Designing a minibinder against a SiaC family protein

The target is a SiaC family regulatory phosphoprotein domain-containing protein from a Flavobacteriales bacterium.

Target sequence: MQKLTIINTSKSPSINFNPETGLFEMSGVSLIENTLNFYQPIINWLKSYIKNPSPTTKFIFKLHYSNTSSYKNIYDMLSVVNSIHNNKTNLIVEWYYASDDLDMRSIGEDYQESLNVEFNFIEVDVNNL

Starting minibinder sequence: PDYEQQLLEFFEAFKFLLSKLTSPSRYERAAGNFVKDGARLKREAVADGVDEEEFGALLKSYMDEVAALVEEAIANQ

Folding the sequences together gives this model.
Amino acid sequence: MQKLTIINTSKSPSINFNPETGLFEMSGVSLIENTLNFYQPIINWLKSYIKNPSPTTKFIFKLHYSNTSSYKNIYDMLSVVNSIHNNKTNLIVEWYYASDDLDMRSIGEDYQESLNVEFNFIEVDVNNL
Amino acid sequence: PDYEQQLLEFFEAFKFLLSKLTSPSRYERAAGNFVKDGARLKREAVADGVDEEEFGALLKSYMDEVAALVEEAIANQ
């Protein structure tokens, strides 16, 4: 199964998902007007991945901003892998947030609650995000 | 860009988020994020020539519905 790589834009995040290592990084901003066109291929890729996953799957989120419409799409991404958590894979979520961005921290807490999955929240200086 | 469609997508996403959250403070924060996203979208729409009063009225109608849904969610606790 090939890596999923998407180059970021000013309104869409960078995607670097390596199925061999289980390291899935998403970074930048999610301000996409048509979020379904951007996220549906990613969700479909994840549905294929969970058929033969890595023993550990680590999502790494380094988001500067995520609009309301991105919430459901990111929720659906995590839900695909969460469906096999503690079965075929060990799901780990690392949620990075800038020390001055408590709104981003709170968004991560919303995902943690709604998915009932424990996140590792990682505070960083804004220059290191 | 279809700004009215994106505002509808924000509202549908808010309704989904509200259905997953379990505390009044999180309902209120989700509503606040909708308002922030709507305000950003309004600025972009006006910069592209969309009528400010017309889009503002549309945004206000969504904000009123969001407020009503939050009140309903709190009442159903």

All structures and binding effects described here are computed predictions, not measurements.

1. What does Q6W/L17I do to the starting binder? It is predicted to boost binding greatly. In binder helix 1, Q6 rests against target E33, whereas the larger W6 spans E33 and N34. I17 keeps leucine's contact with target Y71 and adds T68. Elsewhere, binder R29 gains a salt bridge to target D103 as binder K36 loses its own. This comparison cannot divide the credit between the substitutions. Both enter the template, the best design so far, on which each new mutant is built and against which it is judged.

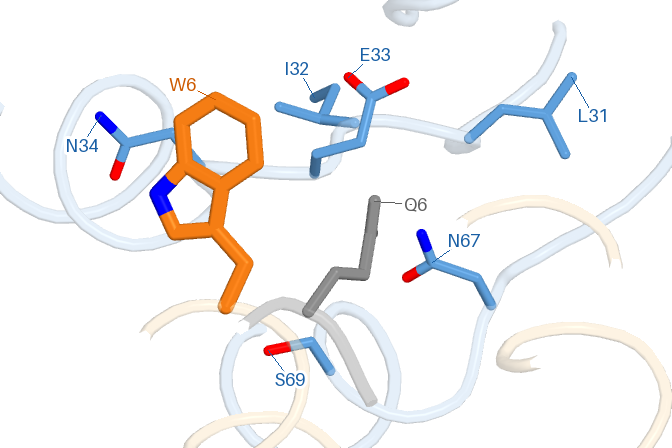
Q6W near target E33 and N34, with the old side chain in gray, the new one in orange and target residues in blue. Throughout, dashed lines are the polar contacts of just the one model drawn; a bond that most other predictions lack is treated as absent in the text.

2. What happens when W6Q restores the original glutamine? Predicted affinity falls sharply. Q6 still meets target E33 but no longer covers N34, and binder I17 and R29 lose touch with target T68 and D103, respectively. This single substitution isolates the value of tryptophan, whose broad ring probably fits this target loop better. The template keeps W6.

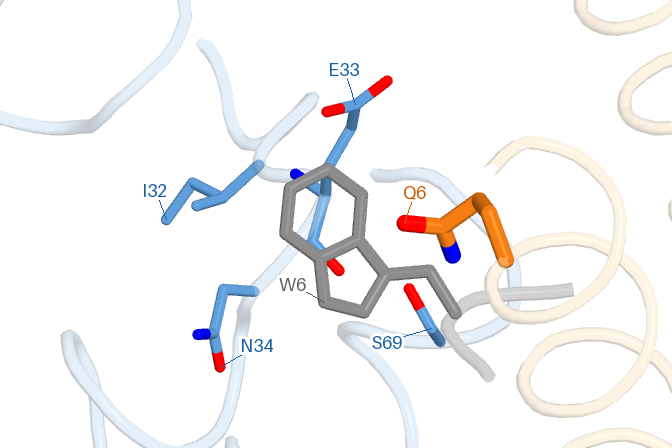
W6Q beside target I32, E33, N34 and S69.

3. How does F10Q, a turn further along helix 1, affect the complex? It is predicted to stabilize it. F10 lies against target E33 and S69, while Q10 lies against T68. Binder R26 also settles against target D110, although binder R29 and N33 lose polar links to target D103. An amide may suit these polar surroundings better than a phenyl ring, but the contacts offer no clear explanation. Q10 joins the template.

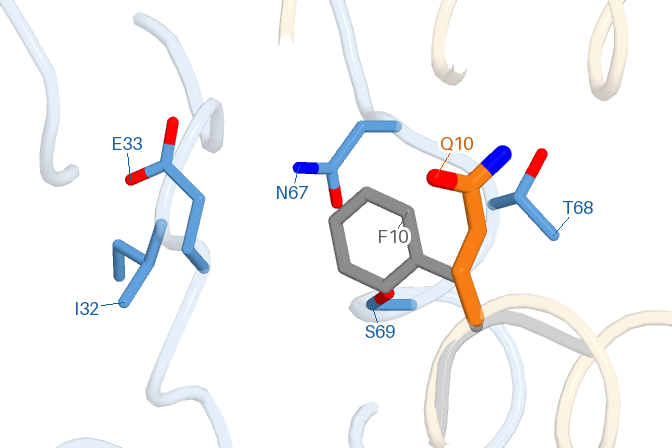
F10Q with target E33, N67, T68 and S69.

4. What follows from reversing a charge in binder helix 2 with E44K? The result is a predicted loss. E44 forms a salt bridge with target K11 while sitting near the like charge of target E33. K44 touches E33 but gives up the bridge, and binder Q10 loses contact with target T68. Pairing with K11 seems to be worth more than relief from the neighboring acid, so E44 stays.

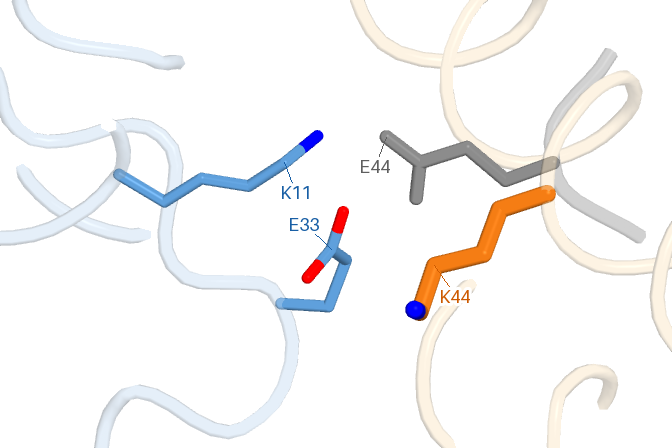
E44K with target K11 and E33.

5. How does the helix 2 mutant L41A/E44L fare? It is far less likely to bind, by the model. In the template, L41 leans on target E33 and E44 pairs with target K11, but neither replacement holds a lasting contact. Binder W6 and I17 also slip from target N34 and T68, respectively. Lost packing and lost charge pairing could both contribute, and neither substitution is kept.

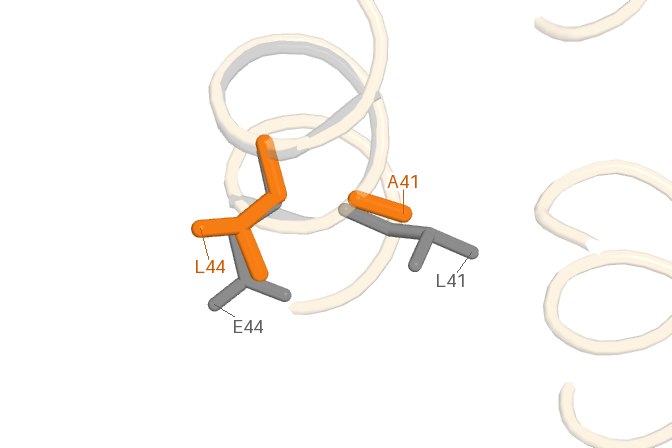
L41A/E44L, with the old binder laid onto the new pose and no target residue near enough to be drawn.

6. What is the effect of F16D/R26Y? The pair is predicted to destabilize the complex severely. In helix 1, F16 sits against target Y71, K72 and Y75, and in helix 2, R26 forms salt bridges with target E109, D110 and E113. The mutant cannot be placed reliably on the target, so its contacts are unknown. Putting an acid beside the tyrosines could be costly, as could removing a positive charge from the acidic patch. The template is unchanged.

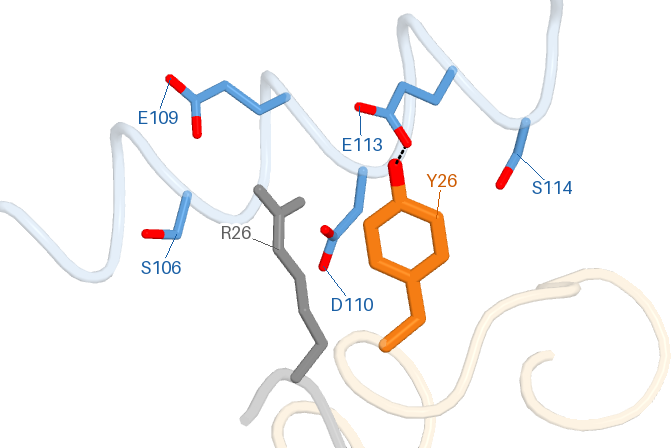
R26Y with target E109, D110 and E113.

7. Where does W6L/R29I take predicted affinity? It falls a long way. L6 still touches target E33 and N34, though with a smaller surface than tryptophan offers. In helix 2, R29 hydrogen-bonds to target S106 and pairs with target D110, while I29 only grazes S106. Position 29 may need a side chain that can reach a polar partner, but the smaller residue at position 6 may share the blame. Both substitutions are dropped.

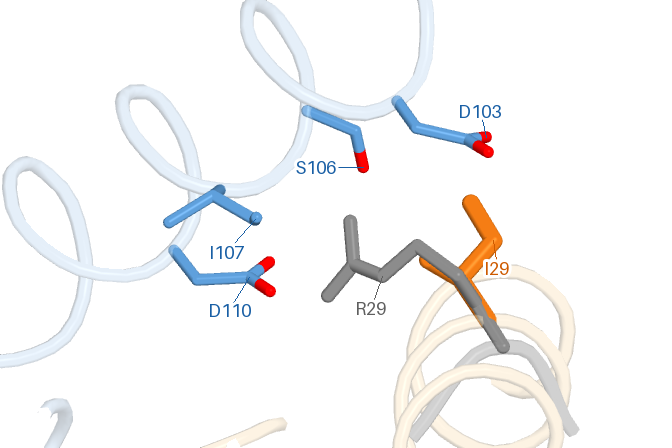
R29I with target D103, S106, I107 and D110.

8. What does D37L/L41K do in helix 2? It is predicted to diminish binding greatly. Binder D37 hydrogen-bonds to target Y65 and to both the side chain and backbone of T68, and it rests against N67. Binder L41 touches target E33. No dependable bound arrangement emerges for the mutant. Leucine's side chain cannot make aspartate's hydrogen bonds, which is a plausible cause, though the effect of L41K is not separated. The template retains D37 and L41.

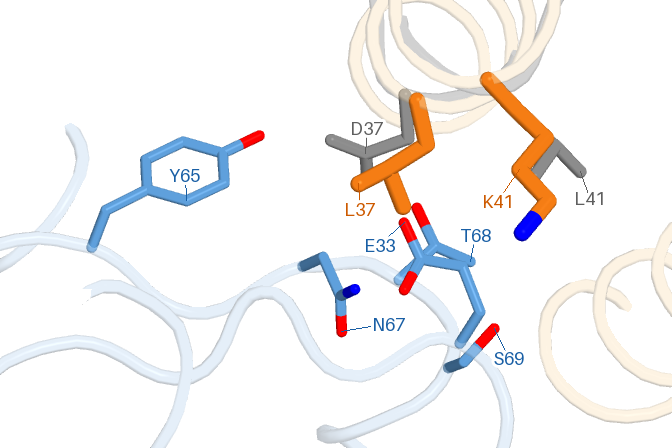
D37L/L41K laid onto the template's pose, near target E33, Y65, N67 and T68.

9. How does the complex respond to F16L/D37Q? There is a large predicted loss, and the binder's position becomes uncertain. Leucine is hydrophobic but lacks the ring that F16 lays against target Y71, K72 and Y75. Glutamine can form hydrogen bonds, but it is uncharged and longer than the aspartate that engages target Y65 and T68. At least one site seems to need more than broadly similar chemistry, and the mutant is set aside.

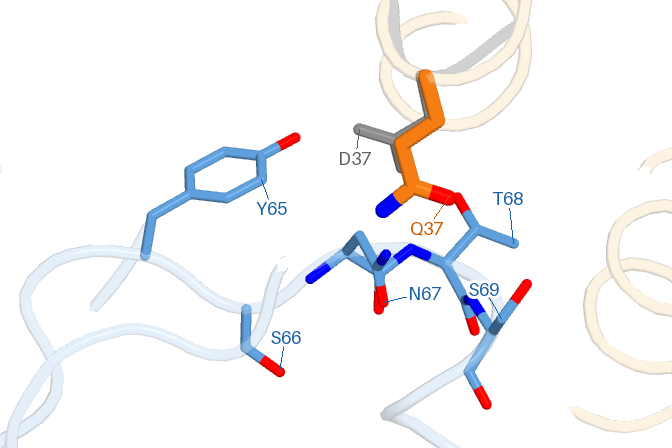
D37Q laid onto the template's pose, beside target Y65, N67 and T68.

10. What comes of the charge reversal R26E? Predicted affinity drops steeply. R26 bridges to target E109, D110 and E113, whereas E26 brings a negative charge close to D110 and E113. Binder R29 also loses its hydrogen bond to target S106. With only one substitution involved, the likely explanation is that attraction to this acidic helix has turned into repulsion. R26 remains.

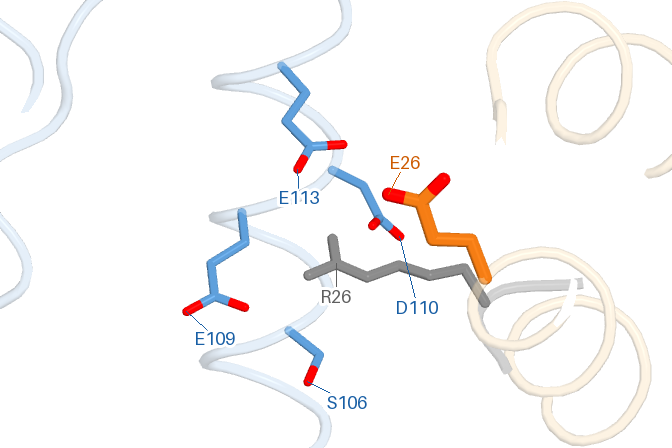
R26E with target S106, E109, D110 and E113.

11. How does W6R/A13D in helix 1 compare with the template? By the model, it is much less likely to bind. W6 covers target E33 and N34, and the small A13 sits against target T68, but the mutant has no trustworthy pose for comparison. Aspartate may be too large or too charged for alanine's place, and losing tryptophan was already costly in mutant 2. Neither substitution carries forward.

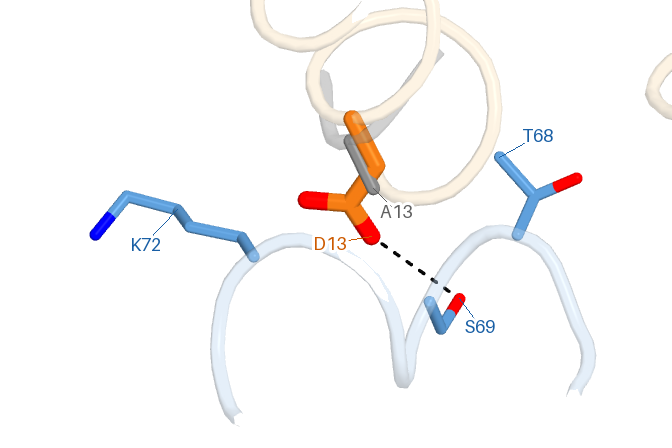
A13D with target T68, S69 and K72.

12. What happens with K20M/R29Q? Predicted affinity rises. In helix 1, K20 touches target Y75 and S114, and M20 keeps these while adding D110 and Y111. An uncharged, flexible chain plausibly fits better beside the tyrosines. Q29 trades arginine's links to target S106 and D110 for a hydrogen bond and packing with D103. Binder Q10 now hydrogen-bonds to the backbone of target T68 and S69, while binder F16 loses target Y71 and binder R26 loses its bridge to target E109. Either substitution could drive the gain, and both enter the template.

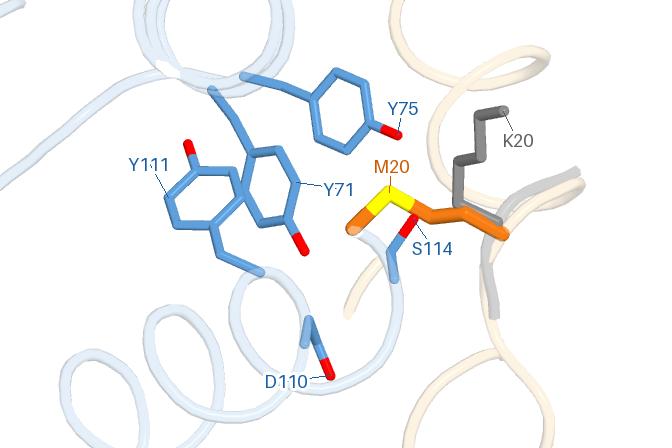
K20M among target Y71, Y75, D110, Y111 and S114.

13. What do the glutamines of A13Q/F16Q do in helix 1? They are predicted to destabilize the complex markedly. In the current template, A13 nestles against target T68, S69 and K72, and F16 lies on K72 and Y75. The model finds no convincing placement for the mutant. Crowding at position 13, loss of aromatic packing at position 16, or both could be responsible. A13 and F16 stay.

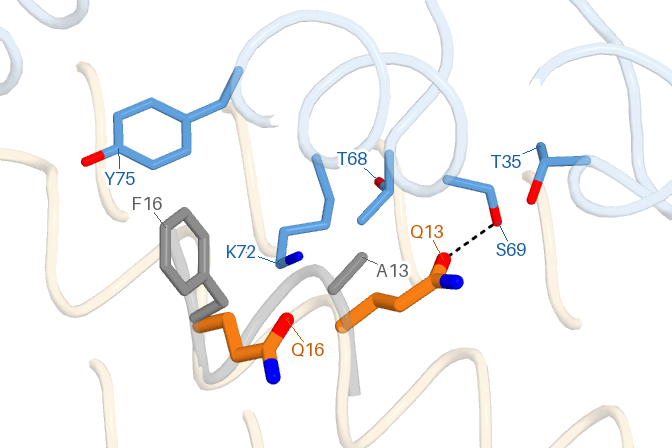
A13Q/F16Q with target T68, S69, K72 and Y75.

14. How does Q29N/F34E in helix 2 turn out? It brings a large predicted loss. The shorter N29 only brushes target D103, to which Q29 is hydrogen-bonded. E34 makes a hydrogen bond to target T68, which F34 hardly reaches, but binder Q10 loses its bond to the T68 backbone and binder W6 leaves target N34. The new bond apparently does not repay what is disturbed, although the cost cannot be assigned to either substitution. The template stands.

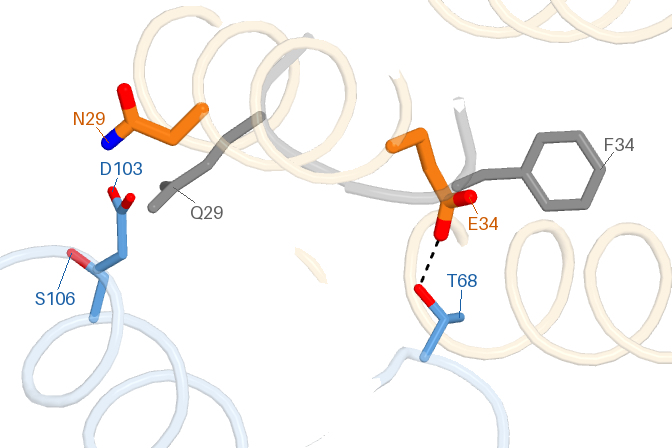
Q29N/F34E with target T68, D103 and S106.

15. What results from adding charges to helix 1 with Q10E/I17R? The pair is predicted to diminish binding substantially. E10 keeps glutamine's hydrogen bonds to the backbone of target T68 and S69 and adds bonds to N67 and S69. R17 exchanges isoleucine's contact with target T68 for packing against Y71 and a salt bridge to D110. Binder W6, A13 and M20 lose target N34, K72 and D110, respectively. These mixed changes do not readily explain the result, though partly burying new charges may carry a cost. Q10 and I17 are retained.

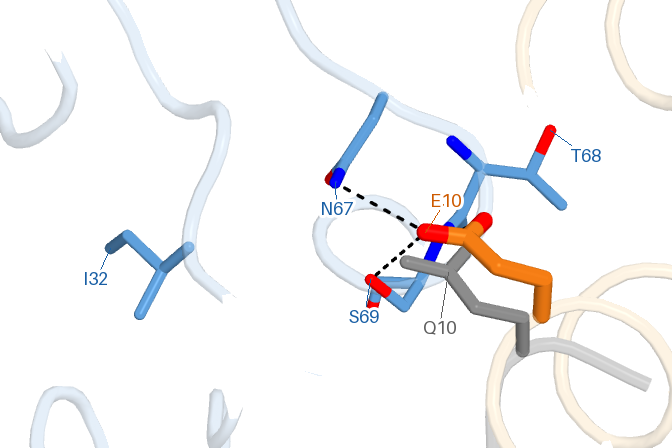
Q10E with target I32, N67, T68 and S69.

16. What does D37I/E44Y do in helix 2? Predicted affinity falls heavily, and the bound pose is left unresolved. Isoleucine cannot reproduce the hydrogen bonds from D37 to target Y65 and T68, nor can tyrosine replace the salt bridge from E44 to target K11. Either loss could account for the outcome, and the template is kept.

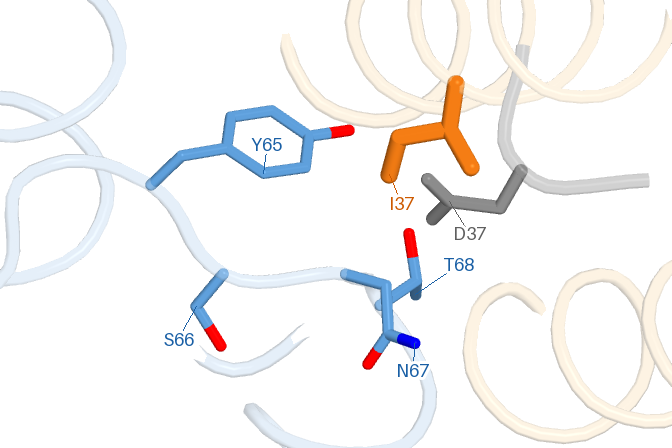
D37I with target Y65, S66, N67 and T68.

The best design overall is mutant 12, which carries Q6W/F10Q/L17I/K20M/R29Q. Its complex is modelled with confidence, and it is predicted to bind far better than the starting design.

Final sequence: PDYEQWLLEQFEAFKFILSMLTSPSRYEQAAGNFVKDGARLKREAVADGVDEEEFGALLKSYMDEVAALVEEAIANQ

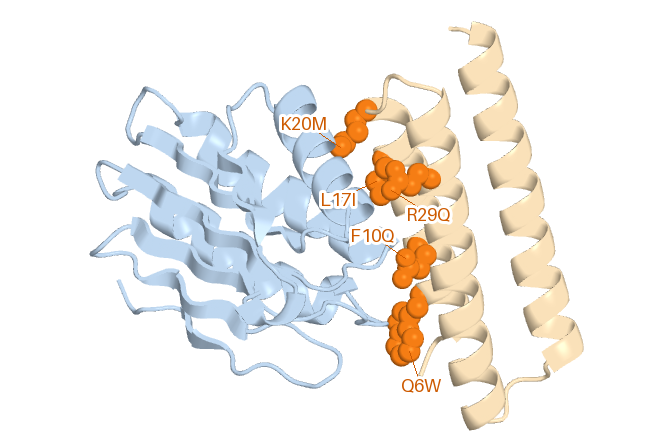
The whole final complex, with the target in pale blue, the binder in pale orange and the side chains of Q6W/F10Q/L17I/K20M/R29Q as orange spheres.

On binder helix 1, the predictions favor tryptophan at position 6 to cover target E33 and N34, and glutamine at position 10 beside target T68 and S69. Single substitutions support both choices. The best design also has a small A13 close to target T68, S69 and K72, an aromatic F16 on target K72 and Y75, a nonpolar I17 against target T68, and M20 beside target Y75 and Y111. The evidence for these comes only from paired substitutions.

On binder helix 2, the predictions favor matched charges and hydrogen bonds. Single substitutions support a positive R26 facing the acidic patch around target D110 and a negative E44 near target K11. Paired ones point to Q29 reaching target D103, L41 resting on target E33, and D37 bonding to target Y65 and T68. Every mutant lacking D37 loses a reliable pose.

The predictions argue against reversing the charge at binder position 26 or 44 and against giving up W6. Less directly, they discourage replacing binder F16 or D37, enlarging A13, shortening Q29, or charging positions 10 and 17 together. Extra hydrogen bonds and salt bridges do not by themselves ensure a predicted gain.